Tuning a nanobody against a restriction endonuclease domain-containing protein

The target is a restriction endonuclease domain-containing protein from Bacillota, possibly just one domain of it: MAEEKATVGGKYLEYKGKPLVREGDTICYGDMTDKYVLILEIMSYKEVDGVSVPDDIFIQIINPKNSGDIKNQGSKKGLYDAMGIGLVWLERALM

The starting nanobody, numbered sequentially along its chain, is: QLQLVESGGGLVQPGGSLRLSCEASGFTVSSYAVYWYRQAPGKQRELVAFINILGSPLYADSVKGRFTISRDNAKNTVYLQMNSLRPEDTAIYYCAKLNREGGRGTFYWGKGTPVTVSS

The predicted pose of the binder on its target:
């Protein structure tokens, strides 16, 4: 489960020892000092029982120091499923 | 006030090139994903490309290898370089930003810039 951590400039979540940060419709997971990080881009929302939830998610495993260095990418419906696949890809990329 | 102003469209022959610009105001282009969509007559708008906050691009399969999205943070502008243009690229091209206000995830659209590719 994500764990909230305080910083000088604000708060961020931590999951399995790495930062999990959302800015707008982009979710970034991973340590920026690692070779790769996980990016989830929310590309649409849908209404479920009157609540707007992320729907089309684009998943990227990228080098945070070189955004043209994309290790893996793909798309998935739903944020939970996209995160699950993204975590597997990130783990593999960091091996 | 949020504004997205597209420019650079025009008439070009097959195999030609155009560079579209999307100048943003009211937000910083490096803090949001910025999208290019296009709409051909009688069709729905379709995704062409986007650039995320880290500068990583995504391209629709139909434009991969021919189009390049880029960003100039100092000018608060996103570009779409279109090479090897084909008649099927004819469309109005829109710059967009996803707007999550109200929780529904609707796009904020520019007015569009028309591109016509024909002999």
């Amino acid at each position: 489960m994500a764990e909230e951590k305080a910083t000088v400039g604000g708060k961020y979540l931590e999951y399995k020892g790495k930062p999990l940060v959302r800015e707008g419709d982009t979710i970034c997971y991973g340590d920026m000092t690692d070779k790769y990080v996980l990016i989830l881009e929310i590309m649409s929302y849908k209404e479920v029982d009157g609540v707007s939830v992320p729907d089309d998610i684009f998943i990227q495993i990228i080098n945070p120091k070189n955004s043209g260095d994309i290790k893996n990418q793909g798309s998935k419906k739903g944020l939970y499923d996209a995160m699950g696949i993204g975590l597997v890809w990130l783990e593999r990329a960091l091996m | 006030q949020l504004q997205l102003v597209e420019s650079g469209g025009g008439l070009v022959q097959p195999g030609g090139s155009l560079r579209l610009s999307c100048e943003a105001s009211g937000f910083t282009v490096s803090s949001y994903a910025v999208y290019w969509y296009r709409q051909a007559p009688g069709k729905q708008r379709e995704l062409v490309a986007f650039i995320n906050i880290l500068g990583s691009p995504l391209y629709a399969d139909s434009v991969k290898g021919r189009f390049t999205i880029s960003r100039d943070n100092a000018k608060n502008t996103v570009y779409l370089q279109m090479n090897s243009l084909r008649p099927e690229d004819t469309a109005i091209y829109y710059c967009a930003k996803l707007n999550r206000e109200g929780g529904r995830g609707t796009f904020y659209w520019g007015k569009g810039t028309p591109v016509t590719v024909s002999s």

Every structure and binding effect below is computed by a predictive model rather than measured.

What does Ser56Asp do in the nanobody's CDR2? The starting design, our first template, has no reliable pose, so Ser56's contacts are unknown. Predicted affinity decreases. The mutant cannot be placed reliably either, which leaves the drop unexplained, and Ser56 stays.

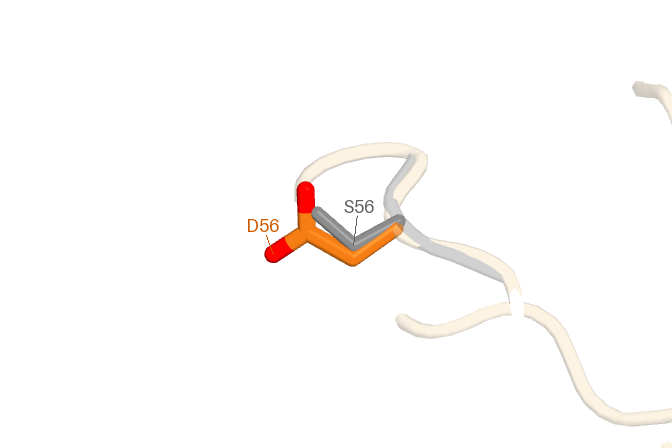
Ser56Asp, with the old binder laid onto the new pose: old side chains are gray, new ones orange and target residues blue, though none is close enough to draw here. Dashes in these pictures mark polar contacts in a single prediction; the description keeps to bonds found in a majority of the models.

What about Leu54Ile + Leu58Tyr, at two CDR2 positions whose partners are likewise unknown? The pair is predicted to strengthen binding and becomes the template. A defined pose emerges, with Ile54 against the target's Ile39 and Tyr58 against its Phe58. Aliphatic meeting aliphatic and ring meeting ring are both plausible gains, but neither substitution can be credited alone.

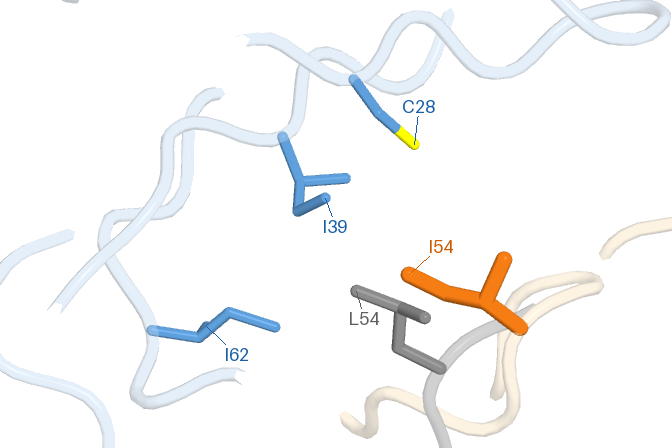
Leu54Ile beside target residues Cys28, Ile39 and Ile62.

How does Ser56Asp fare on this template, where the serine grazes the target's Gln60, Ile62 and Ser67? It is predicted to be harmless, but brings no gain and is not kept. Aspartate brushes the same residues plus the target's Ile39, probably too lightly for its charge to matter.

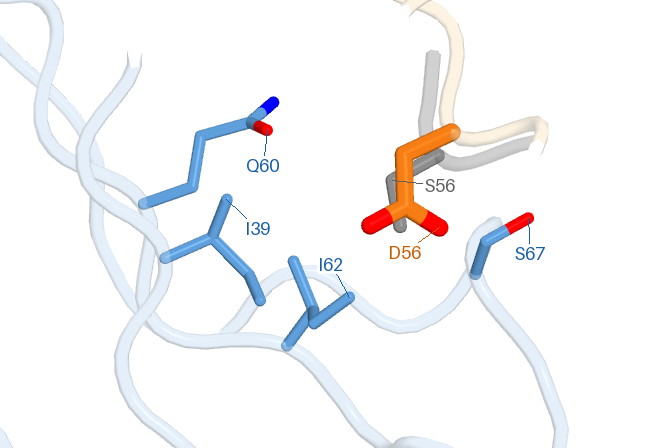
Ser56Asp near target residues Ile39, Gln60, Ile62 and Ser67.

What happens with Ala33Arg + Phe50Ile? Ala33 in CDR1 rests on the target's Glu41, and Phe50 in CDR2 on its Glu41 and Phe58. The modelled interaction gets much weaker, and the pose becomes uncertain. Arginine near glutamate sounds attractive, but it may not fit where alanine did, and isoleucine may cover less surface than the ring. Either could be responsible, and both are dropped.

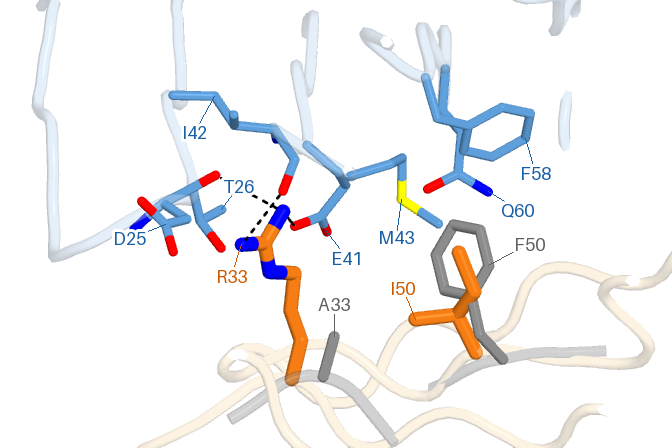
Ala33Arg + Phe50Ile with target residues including Glu41, Met43 and Phe58.

Does Phe107Ser matter, at a CDR3 position that only skims the target's Met43? It is predicted to be very harmful, so Phe107 stays. The mutant has no dependable pose. So light a contact does not explain the loss, though the ring might also support the loop's shape.

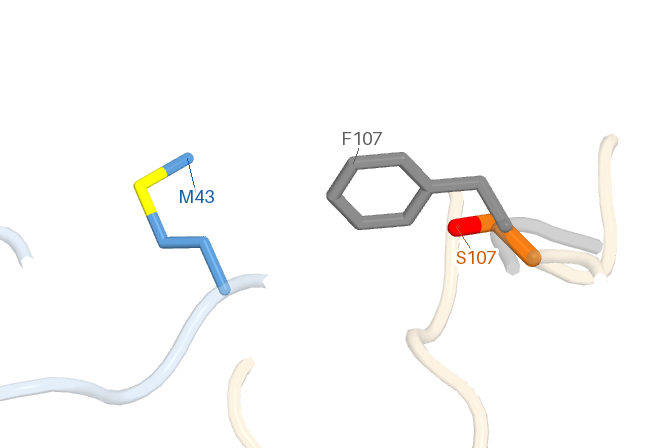
Phe107Ser laid onto the template's pose, beside the target's Met43.

What comes of Gly103Arg in CDR3, where glycine makes a backbone hydrogen bond to the target's Ser52? Predicted affinity increases greatly, and this mutant becomes the template. Arg103 keeps that bond, lies along the target's Glu47, Gly50, Val51 and Ser52, and hydrogen-bonds to the backbone of that Gly50. Elsewhere, the binder's Gly105 gains a backbone-to-backbone bond with target Tyr45 and its Phe107 settles onto target Met43, while its Gly55 loses a backbone bond to target Ser67. The long side chain probably anchors the loop by reaching surface that glycine cannot.

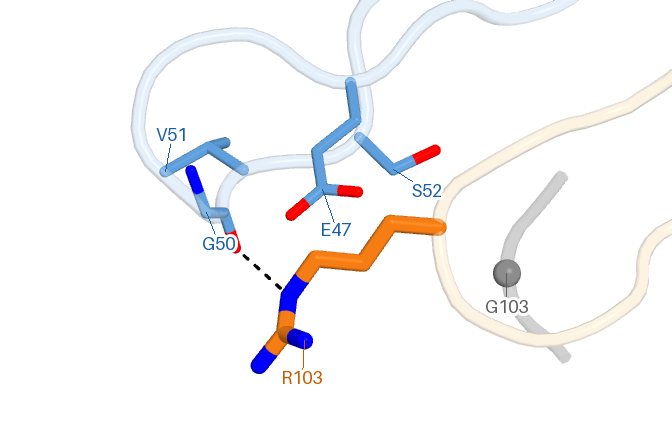
Gly103Arg with target residues Glu47, Gly50, Val51 and Ser52.

What does Gly105Phe do to the CDR3 position now bonded to the backbone of the target's Tyr45? The mutant is far inferior by the score and is set aside. It docks differently, with Phe105 against the target's Glu23, Thr26, Cys28 and Met32. The ring likely has no room where the two backbones meet.

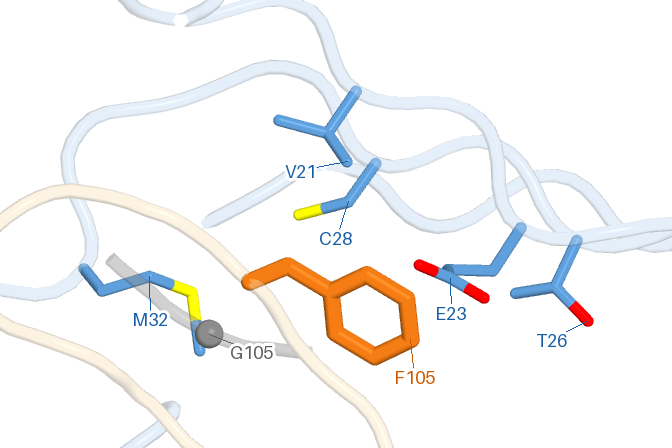
Gly105Phe, with the old binder laid onto the new pose, near target residues Glu23, Thr26, Cys28 and Met32.

How does CDR3 respond to Leu98Ile + Arg103Gly? Leu98 sits against the target's Asp25, Met43 and Tyr45, while Arg103 covers its Glu47 and Gly50 through Ser52. The pair is predicted to weaken binding sharply and is not kept. Ile98 retains leucine's partners, but Gly103 has no stable contact. The binder's Phe107 leaves target Met43, and its Arg100 trades proximity to target Arg22 for contact with target Asp25. Undoing Gly103Arg probably explains much of the loss, although Ile98 may contribute.

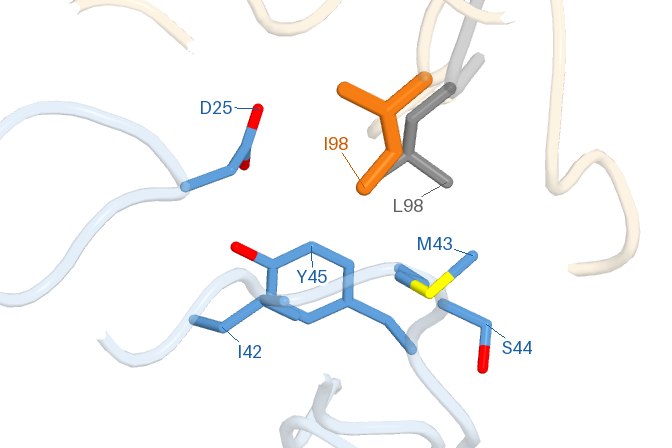
Leu98Ile with target residues including Asp25, Met43 and Tyr45.

What about Pro57Ile in CDR2, where proline touches the target's Ser67 and bonds through its backbone to the target's Gln60? The modelled interaction gets stronger, and Ile57 joins the template. It keeps the backbone bond and gives up the Ser67 contact. The gains lie next door: the binder's Asn52 and Ser56 hydrogen-bond to target Glu41 and Gln60 respectively, and its Ile54 reaches target Thr26. Removing proline's rigid ring may let the whole loop seat better.

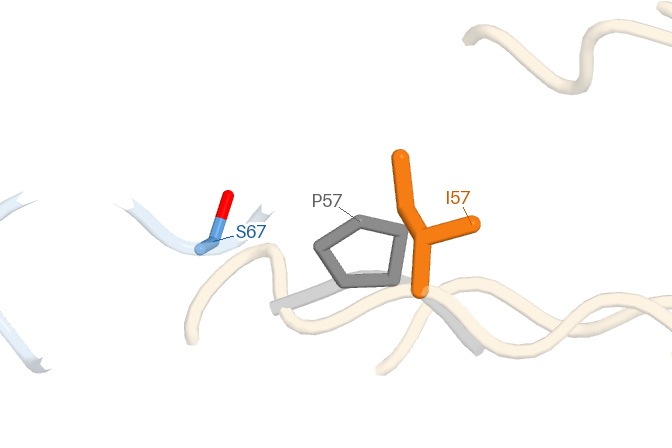
Pro57Ile beside the target's Ser67.

How does Gly105Ser, a much smaller addition than phenylalanine, affect the backbone pairing with the target's Tyr45? Predicted affinity decreases, so glycine stays. Serine preserves the pairing, adds a hydrogen bond to that tyrosine's backbone and presses against the residue. However, the binder's Leu98 shifts from target Asp25 to target Ser44, and its Phe107 loses target Met43. Even a small side chain seems to displace the surrounding loop.

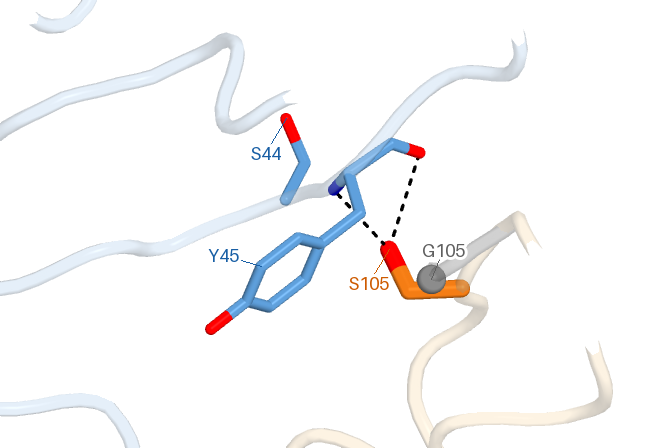
Gly105Ser with target residues Ser44 and Tyr45.

What is the effect of Ile54Thr + Leu98Ser? Ile54 nestles against the target's Thr26, Cys28 and Ile39, and Leu98 against its Asp25, Met43 and Tyr45. The combination is predicted to be very harmful and is discarded. No trustworthy pose remains. Smaller, polar side chains probably give up hydrophobic packing, though their separate effects are unknown.

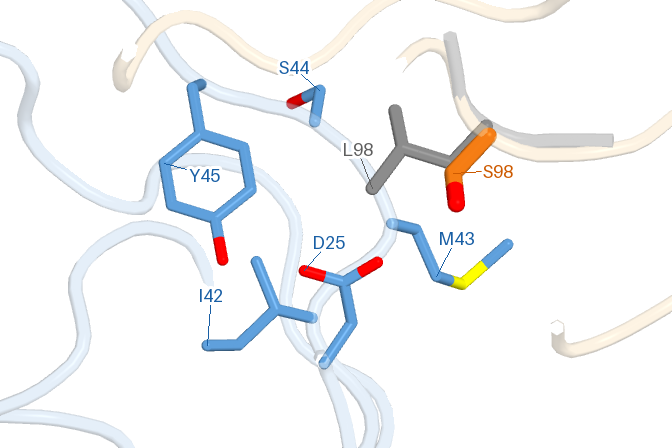
Leu98Ser laid onto the template's pose, near target residues Asp25, Met43 and Tyr45.

What does Arg100Leu do? This CDR3 arginine leans on the target's Tyr45 and hydrogen-bonds to its Ser52, but also lies near its positively charged Arg22. The modelled interaction gets far weaker, and Arg100 stays. With leucine the pose is unresolved, suggesting that arginine's reach and hydrogen bonding outweigh any repulsion.

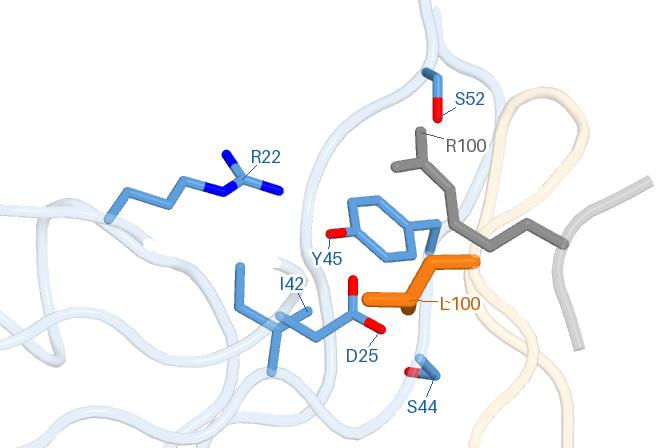
Arg100Leu laid onto the template's pose, near target residues Arg22, Tyr45 and Ser52.

Does Ile53Leu make a difference where CDR2 meets the target's Glu23 and Thr26? Predicted affinity is about the same, and the template keeps isoleucine. Leucine touches the same residues, so this spot appears indifferent to where the side chain branches.

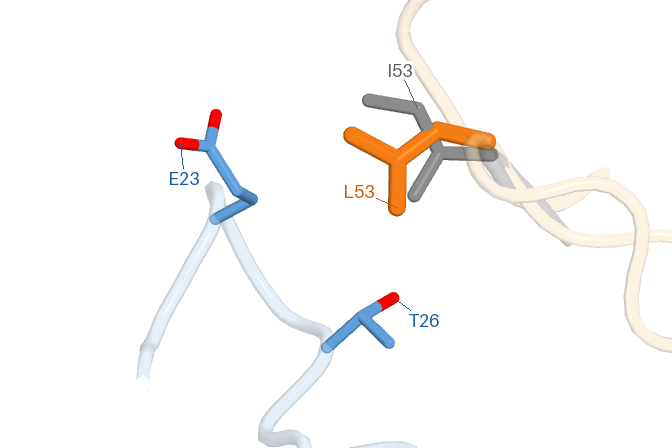
Ile53Leu with target residues Glu23 and Thr26.

How does Arg103Lys compare? In this template, Arg103 forms a salt bridge with the target's Glu47, alongside its contacts from target Gly50 through Ser52. The two designs are about level by the score, and arginine stays. Lysine keeps the packing and both hydrogen bonds without the salt bridge, which suggests that length and a hydrogen-bonding tip matter more than that particular charge pair.

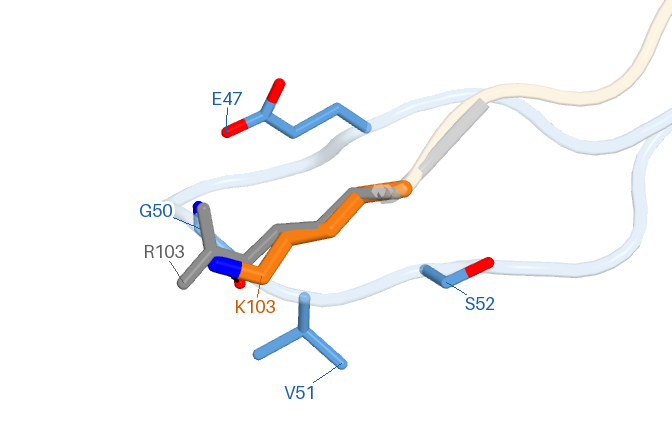
Arg103Lys with target residues Glu47, Gly50, Val51 and Ser52.

What does Gly105Phe do with Ile57 in place and the glycine still paired with the target's Tyr45? It is predicted to weaken binding severely and is rejected. This time the binder finds no convincing placement, again consistent with too little room for a ring.

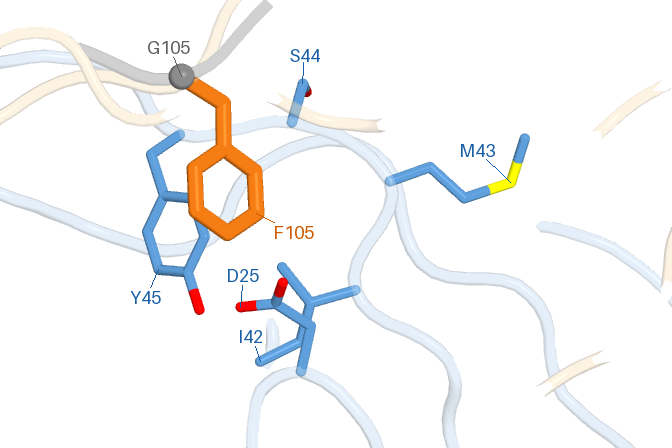
Gly105Phe laid onto the template's pose, near target residues Met43, Ser44 and Tyr45.

What about Ser56Met, now that the serine hydrogen-bonds to the target's Gln60? The modelled interaction is essentially unchanged, so serine stays. Methionine instead lies against the target's Ile39, Ile62 and Pro64, apparently exchanging a polar bond for hydrophobic contact of similar worth.

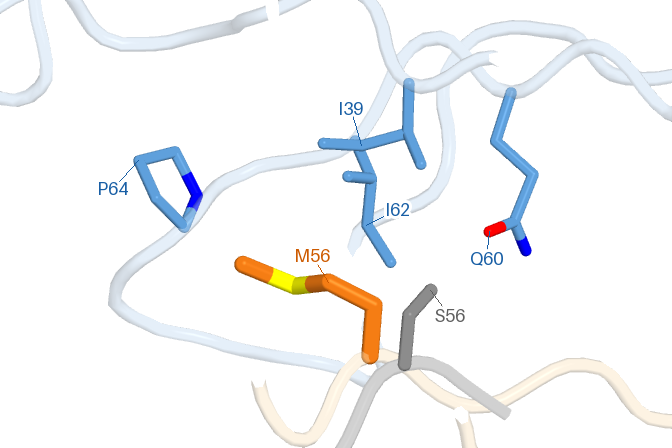
Ser56Met with target residues Ile39, Gln60, Ile62 and Pro64.

The best design overall carries Leu54Ile + Pro57Ile + Leu58Tyr + Gly103Arg. It is far superior to the start by the score, and its interface is confidently predicted.

Its sequence is: QLQLVESGGGLVQPGGSLRLSCEASGFTVSSYAVYWYRQAPGKQRELVAFINIIGSIYYADSVKGRFTISRDNAKNTVYLQMNSLRPEDTAIYYCAKLNREGRRGTFYWGKGTPVTVSS

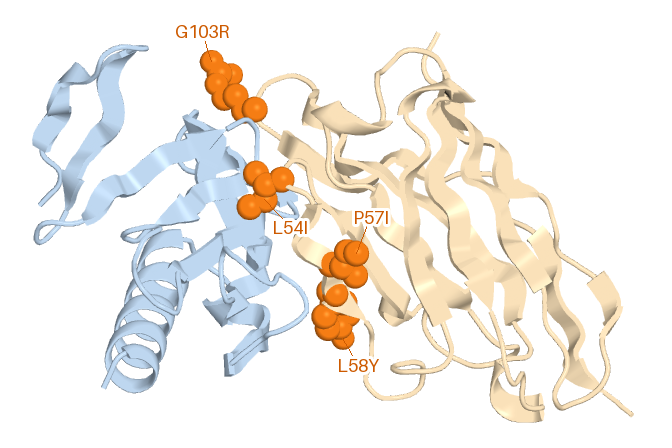
The final complex, with the target pale blue, the binder pale orange and the side chains that differ from the start as orange spheres.

The predictions favor a binder that grips this target's strands mainly with CDR2 and CDR3. In CDR2, that means aliphatic side chains at 53 and 54, facing the target's Glu23, Thr26, Cys28 and Ile39, and aromatic rings at 50 and 58 around its Phe58, although 50, 54 and 58 change only in paired substitutions. Isoleucine is preferred to proline at 57, and comes with a hydrogen bond from the binder's Asn52 to target Glu41. Once the pose is established, position 56 is forgiving.

In CDR3, the predictions favor a long, positive residue at 103, either arginine or lysine, reaching the target's Glu47 and Gly50 through Ser52. They also favor arginine at 100, glycine at 105 against the backbone of target Tyr45, and phenylalanine at 107 and probably leucine at 98 on target Met43. They argue against adding a side chain at 105, replacing Arg100 with leucine to escape a like charge, combining Ala33Arg with Phe50Ile, and swapping the hydrophobic contacts for small polar residues.